Side-chain substitutions in a minibinder against a DUF3293 protein

The target is a DUF3293 domain-containing protein from Verrucomicrobiales.

Target sequence: MKEEYHKTLFTIDLERTSFPNHFFIITAHNPFGEIVPDEKNDKNNTLLLEAIQASKWNHFPVTSQCEDHAEAGFGVKCSRVEAITLGKQFRQNAIYEICDDQVVLVDCQEIEADEMVAKWSELLAPTS

Starting binder sequence: MFSQRERLEIFEAMLEARVREMAENPEEYAREGLFRRQKRLVEASEKYAAKFTDVSPEDQGLLERVRALQAELVAVFEAIRAAR

Backbone model:
């Protein structure tokens, strides 16, 4: 998978959110990695949020920070099968799985094996 | 919700990871995209550190470590900026 996924940092509002031991990070931004207008990214994320809420999964906002851009997304407490289904539905190449302090990149097409990225504590970034 | 101590511990881990990464990869972090992101990260760390007020006496050691790491983060960033 792209080296870019290994450079991503995540921001969570720690004053308002606690994260569980096991969850997934999913976004609906830029389907299949294609840059789309901000309005479409917002609409896609609204639809993702609605799907999460309809299933009544615990969730919280997460921002993924790359070099010059950020993608709004969600931490979602659901099963791996459910997370991959969401990633496919919203045309994502990959999602992140956090299990305890370990971050794994999961291929939504289920062709490539899981890829160990880093410790979760090492990929968090401060919020302002 | 995380406690103040838990937030300080998470912040300490964040700072340690960022200092190590930048110190070990200065040429990578001198490149425009990562440099700009790290500048935003340094600015955010300063604002976040300022939110820790009225820290209990038993956590003063942890707070001191966090402040030292935040200062180290600034120093590493400035060394990269100066070398660009």
């Amino acid at each position: 998978m792209k080296e870019e996924y290994h450079k991503t940092l995540f921001t969570i509002d720690l004053e308002r959110t606690s994260f569980p031991n096991h969850f997934f990070i999913i976004t609906a931004h830029n389907p299949f990695g294609e840059i789309v207008p901000d309005e479409k990214n917002d609409k896609n994320n609204t639809l993702l949020l609605e799907a999460i809420q309809a299933s009544k999964w615990n969730h919280f906002p997460v921002t993924s920070q790359c070099e010059d851009h950020a993608e709004a997304g969600f931490g979602v407490k659901c099963s791996r099968v459910e997370a991959i289904t969401l990633g496919k539905q919203f045309r994502q190449n990959a999602i992140y799985e956090i299990c305890d302090d370990q971050v794994v990149l999961v291929d939504c097409q289920e062709i490539e094996a899981d890829e160990m990225v880093a410790k979760w504590s090492e990929l968090l970034a401060p919020t302002s | 919700m995380f406690s103040q101590r838990e937030r300080l511990e998470i912040f300490e881990a964040m700072l340690e990871a960022r200092v190590r990464e930048m110190a070990e990869n200065p040429e990578e972090y001198a490149r425009e995209g990562l440099f700009r992101r790290q500048k935003r990260l340094v600015e955010a760390s300063e604002k976040y550190a300022a939110k820790f007020t009225d820290v209990s006496p038993e956590d003063q050691g942890l707070l001191e470590r966090v402040r030292a790491l935040q200062a180290e983060l600034v120093a590493v960033f400035e060394a990269i900026r100066a070398a660009r």

All structures and binding effects described here are predicted by computation rather than measured in a laboratory.

If we introduce M14V, R18E and E28L into the starting binder, the first incumbent, we see much looser predicted binding. The mutant cannot be placed reliably, so only the old contacts offer clues. Binder M14 lies against target L124, A125 and P126, which a short valine may struggle to reach. Binder R18 hydrogen-bonds to the backbone of target E122, and glutamate cannot donate that bond. Leucine also cannot replace the salt bridge from binder E28 to target K7.

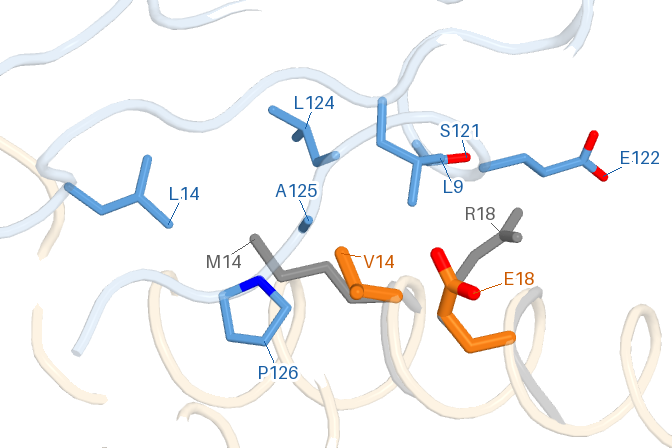
M14V and R18E overlaid on the earlier pose near target L9, E122 and L124 to P126, with old side chains gray, new ones orange and target residues blue. Each close-up shows one of several predicted models, with close polar atoms joined by dashes; a bond that most other predictions lack is treated as absent in the text.

Swapped into the incumbent, A44Q and Y48I severely impair predicted binding, leaving no dependable pose. Both original residues sit in the binder's third helix and touch target P126. Aromatic rings stack well against proline, so losing the tyrosine may be costly, although glutamine could also crowd the space alanine occupies.

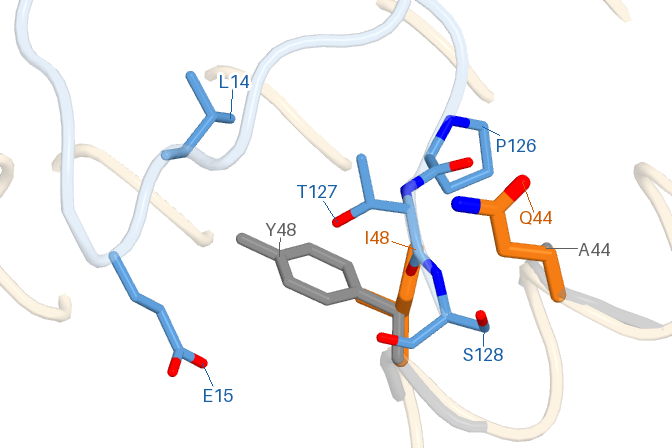
A44Q and Y48I overlaid on the earlier pose beside target L14, P126 and S128.

The mutant carrying M22F and R37Q is predicted to bind more strongly than the incumbent, and replaces it. Like the arginine, binder Q37 hydrogen-bonds to the backbone of target K7 and Q65 and touches L9, but it now leans against E67. A neutral amide evidently suffices here. Position 22 has no lasting target contact in either form, though its contribution cannot be separated out.

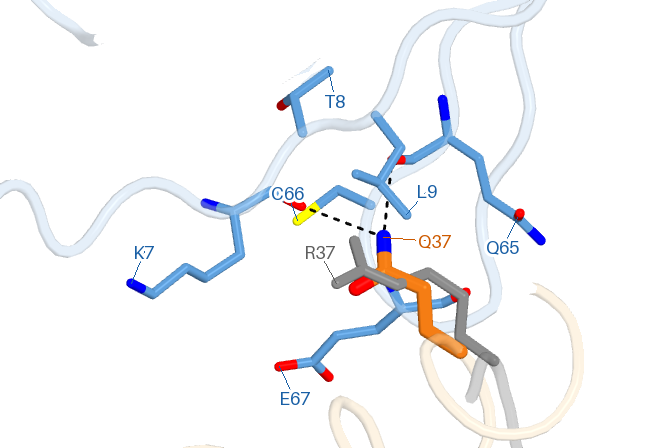
R37Q among target K7, L9, Q65 and E67.

With L34F and S45D, affinity is estimated to be higher than the incumbent's, and both substitutions are kept. Binder residue 34 rests against target K7 before and after, and a ring may cover the lysine's hydrocarbon stem better. Residue 45 still only grazes target P126. Along the binder's first helix, M14 gains contact with target L14 and R18 bonds to the backbone of target L124, while R7 loses its salt bridge to target E15.

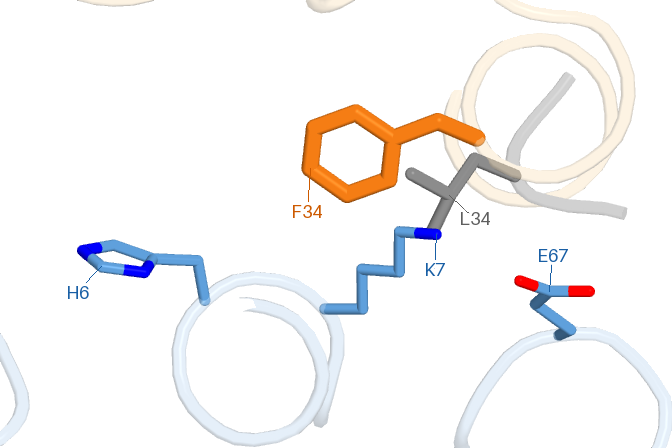
L34F beside target H6, K7 and E67.

For the R7W, E21A and R36L mutant, predicted binding is far worse, and its position on the target is uncertain. Leucine cannot form the salt bridge between binder R36 and target D68. Tryptophan adds bulk where binder R7 only skims target L14 and E15, and alanine shortens a side chain touching target E122. Any of these could contribute.

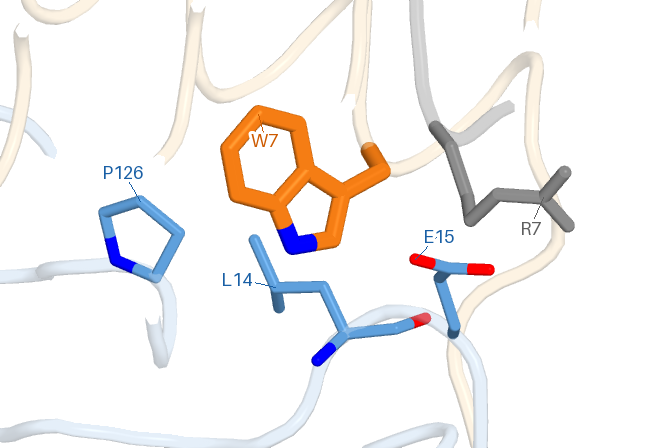
R7W overlaid on the earlier pose near target L14, E15 and P126.

With R18H and L41H in place, the binder is expected to hold the target much more weakly, and no trustworthy pose emerges. Binder L41 covers target L9 and A125, a nonpolar patch that probably suits histidine poorly. Histidine may also be too short to reach the backbone of target L124 as binder R18 does.

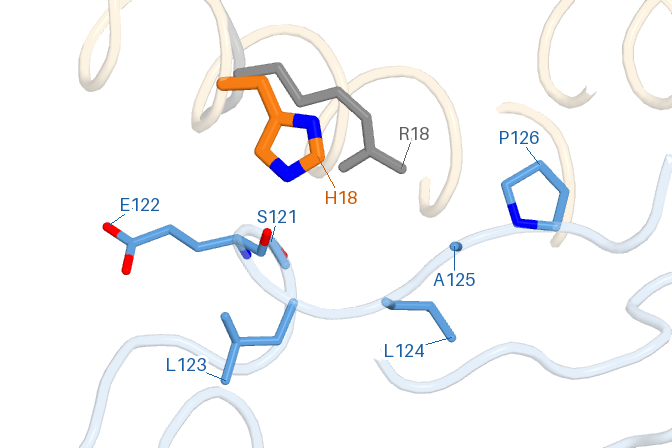
R18H overlaid on the earlier pose along target S121 to P126.

If we introduce M1V and D45E, the prediction is far looser binding. The binder's first residue keeps its backbone hydrogen bond to target S18, and E45 reaches target P126 more fully than aspartate does. Binder A17 and R18 lose their contacts with target S121 and L124, but these modest changes do not explain so large a drop.

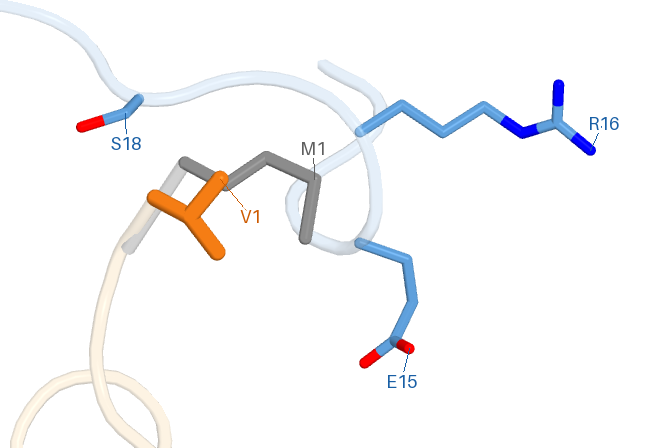
M1V near target E15, R16 and S18.

Made together, I10L, E21K and L63F boost predicted binding, giving a new incumbent. Binder I10 only brushes target F19 and L124, whereas leucine, branching farther from the backbone, settles against both. Binder K21 keeps the contact with target E122 while removing a pairing of negative charges. Position 63 makes no persistent target contact. Better nonpolar fit and less repulsion are both plausible causes.

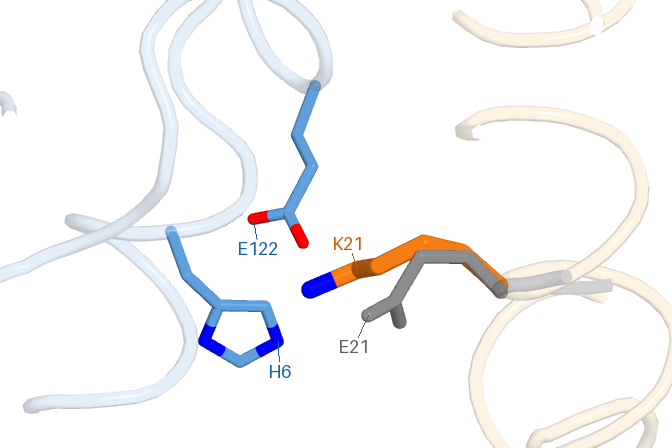
E21K near target H6 and E122.

The L41I and A44E mutant is predicted to bind less strongly than the incumbent. Binder I41 still touches target L9 and A125, and E44 turns a simple contact with target S128 into hydrogen bonding, while binder K47 loses its contact there. Hydrogen bonds at an exposed chain end may gain little over bonds to water, or isoleucine may fit the helix less well.

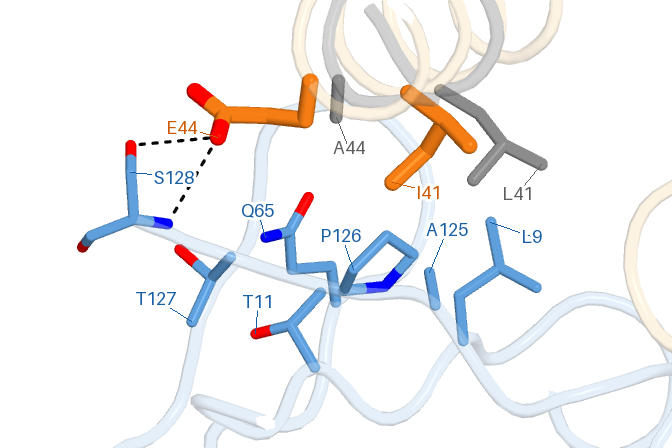
L41I and A44E near target L9, A125, P126 and S128.

The affinity of the R7K, M14F and F34P mutant is estimated to be far below the incumbent's. Binder K7 gains a salt bridge to target E15, but F14 gives up target L14 and A125, touching S121 and L124 instead. Binder P34 loses the contact with target K7, and proline may also distort the third helix.

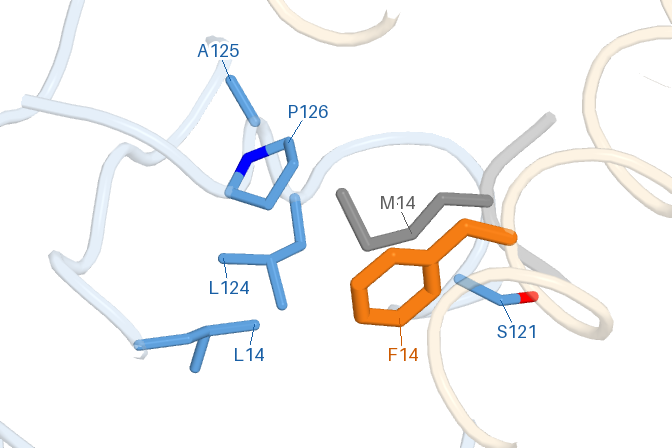
M14F among target L14, S121, L124 and A125.

For the M14N and Q37L mutant, the modelled interface binds much worse. Binder N14 hydrogen-bonds to the backbone of target E122 and L124 but loses contact with target L14. Binder L37 cannot make the glutamine's hydrogen bonds, which in the incumbent reach the backbone of target K7 and E67. The pair puts a polar group on a nonpolar patch and a nonpolar group at a polar site, and either may be costly.

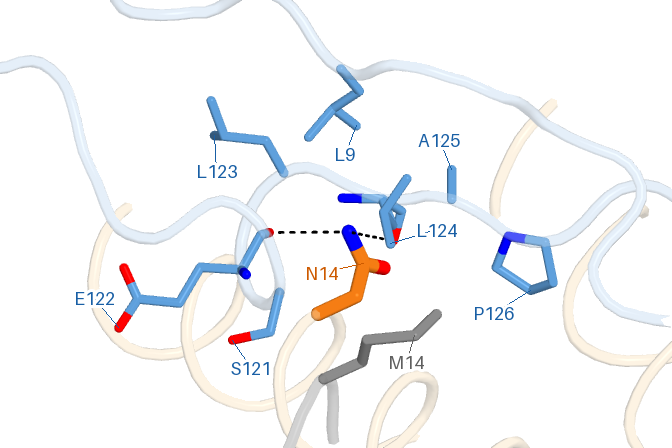
M14N beside target E122, L124 and A125.

With F2D and V19I in place, the binder is expected to bind about as well as the incumbent, which is retained. Binder F2 lies against target S18 and F19, whereas aspartate leaves F19 and hydrogen-bonds to S18, perhaps an even trade. Binder position 19 has no stable target contact either way.

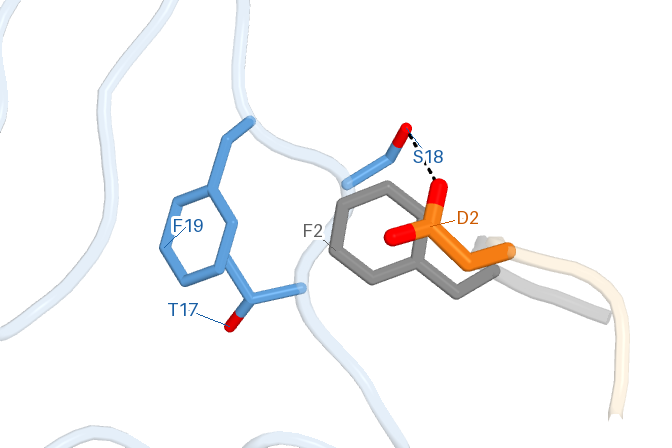
F2D beside target T17, S18 and F19.

If we introduce L10Y and K47A, we see looser predicted binding. Binder Y10 touches target F19 but loses L124, suggesting that the ring fits between them less well than leucine. Alanine gives up binder K47's contact with target S128, and the salt bridge from binder K51 to target E15 disappears, although binder R7 forms one instead.

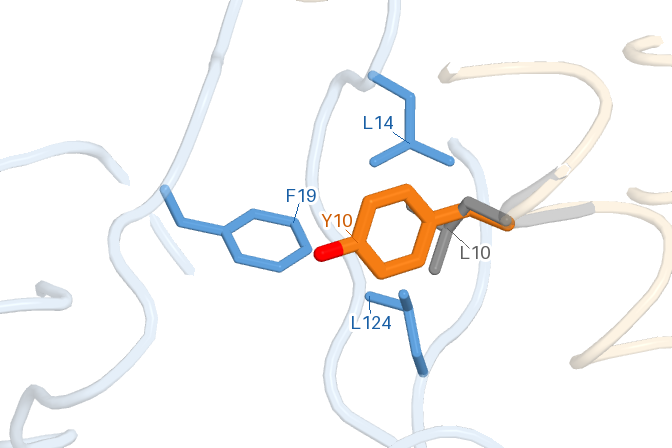
L10Y near target L14, F19 and L124.

Swapped into the incumbent, F2Y and R40M sharply impair predicted binding. Binder Y2 widens its contacts to target L14 and T17 and hydrogen-bonds to the backbone of target F19. Binder M40 touches target Q65 but lacks the arginine's salt bridge to D68 and its bond to the E67 backbone. That polar loss is the likelier cause, though it is not tested alone.

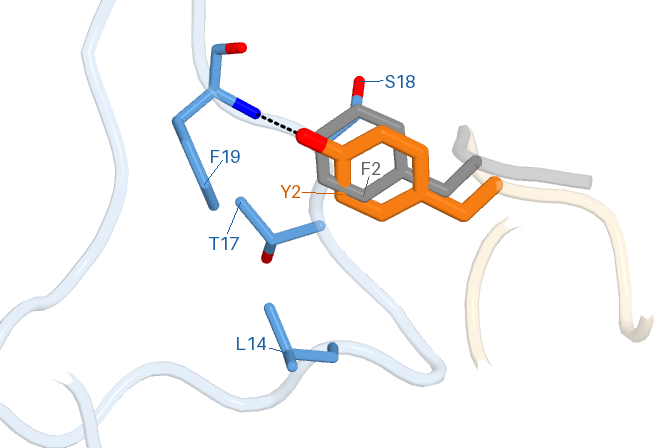
F2Y among target L14, T17, S18 and F19.

The R18N and K21R mutant is predicted to bind about as strongly as the incumbent, which stays. Binder N18 loses the hydrogen bond to the backbone of target L124, and both new side chains touch the target only lightly, around E122. That bond therefore seems dispensable, and its loss alone is unlikely to explain the earlier declines.

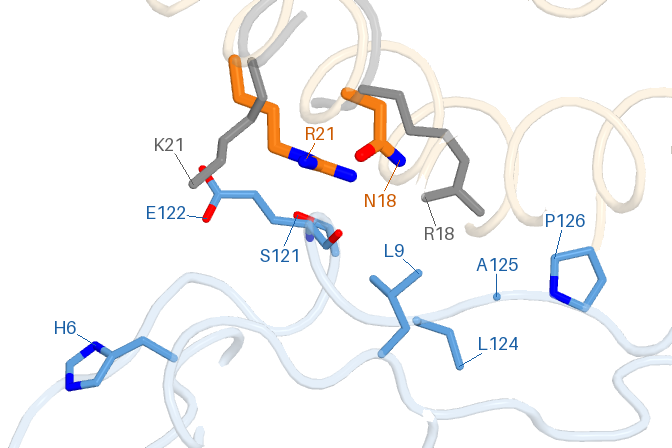
R18N and K21R near target L9, S121, E122 and L124.

For L41F with Y48F, affinity is estimated to be far lower than the incumbent's, and the pose is unresolved. Phenylalanine at binder position 41 may overfill the space by target L9 and A125. At position 48, beside target L14 and P126, it keeps the ring and removes only the hydroxyl. Crowding seems the simpler explanation, but a role for the hydroxyl remains possible.

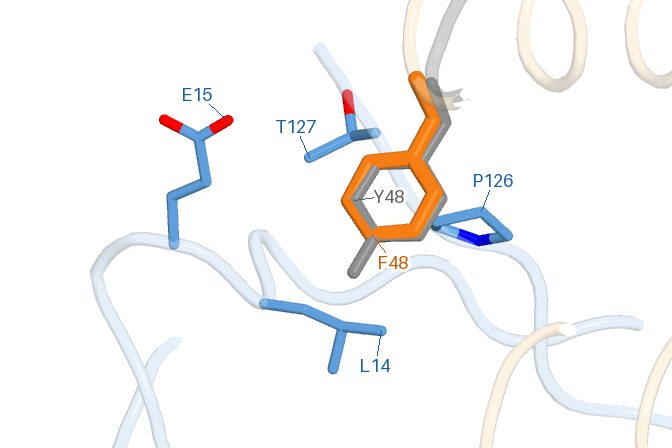
Y48F overlaid on the earlier pose near target L14, E15 and P126.

The best design carries I10L, E21K, M22F, L34F, R37Q, S45D and L63F. It has a confidently modelled interface and is predicted to bind far better than the starting binder.

Final sequence: MFSQRERLELFEAMLEARVRKFAENPEEYAREGFFRQQKRLVEADEKYAAKFTDVSPEDQGLFERVRALQAELVAVFEAIRAAR

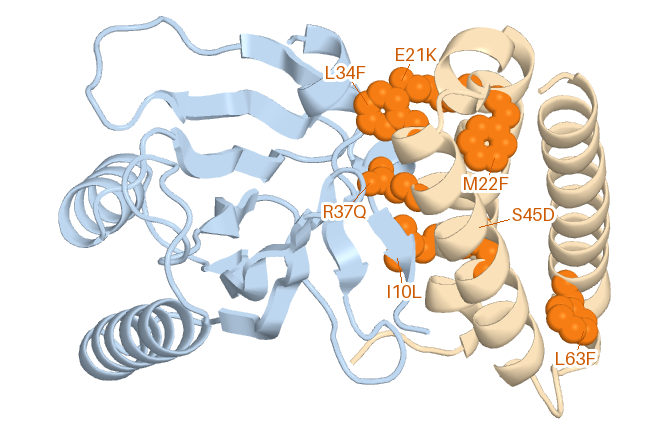
The final complex, with the target pale blue, the binder pale orange and side chains that differ from the start shown as orange spheres.

The predictions favor closely fitted nonpolar side chains across the target's hydrophobic surface: binder L10 against F19 and L124, M14 against L14, L124 and A125, L41 against L9 and A125, and Y48 against L14 and P126. Every mutant that alters binder position 14, 41 or 48 fares worse, although each carries other substitutions too.

Around that surface, the predictions favor binder Q37 bonding to the target backbone, R36 and R40 pairing with target D68, and E28 and F34 meeting target K7. Binder position 21, near target E122, appears to suit a positive side chain, and position 44 a small one, while positions 2 and 18 tolerate some small polar replacements. The changes to avoid are extra bulk or polarity at the nonpolar contacts, proline within the third helix, and hydrophobic replacements for the side chains that engage target D68 and the neighboring backbone.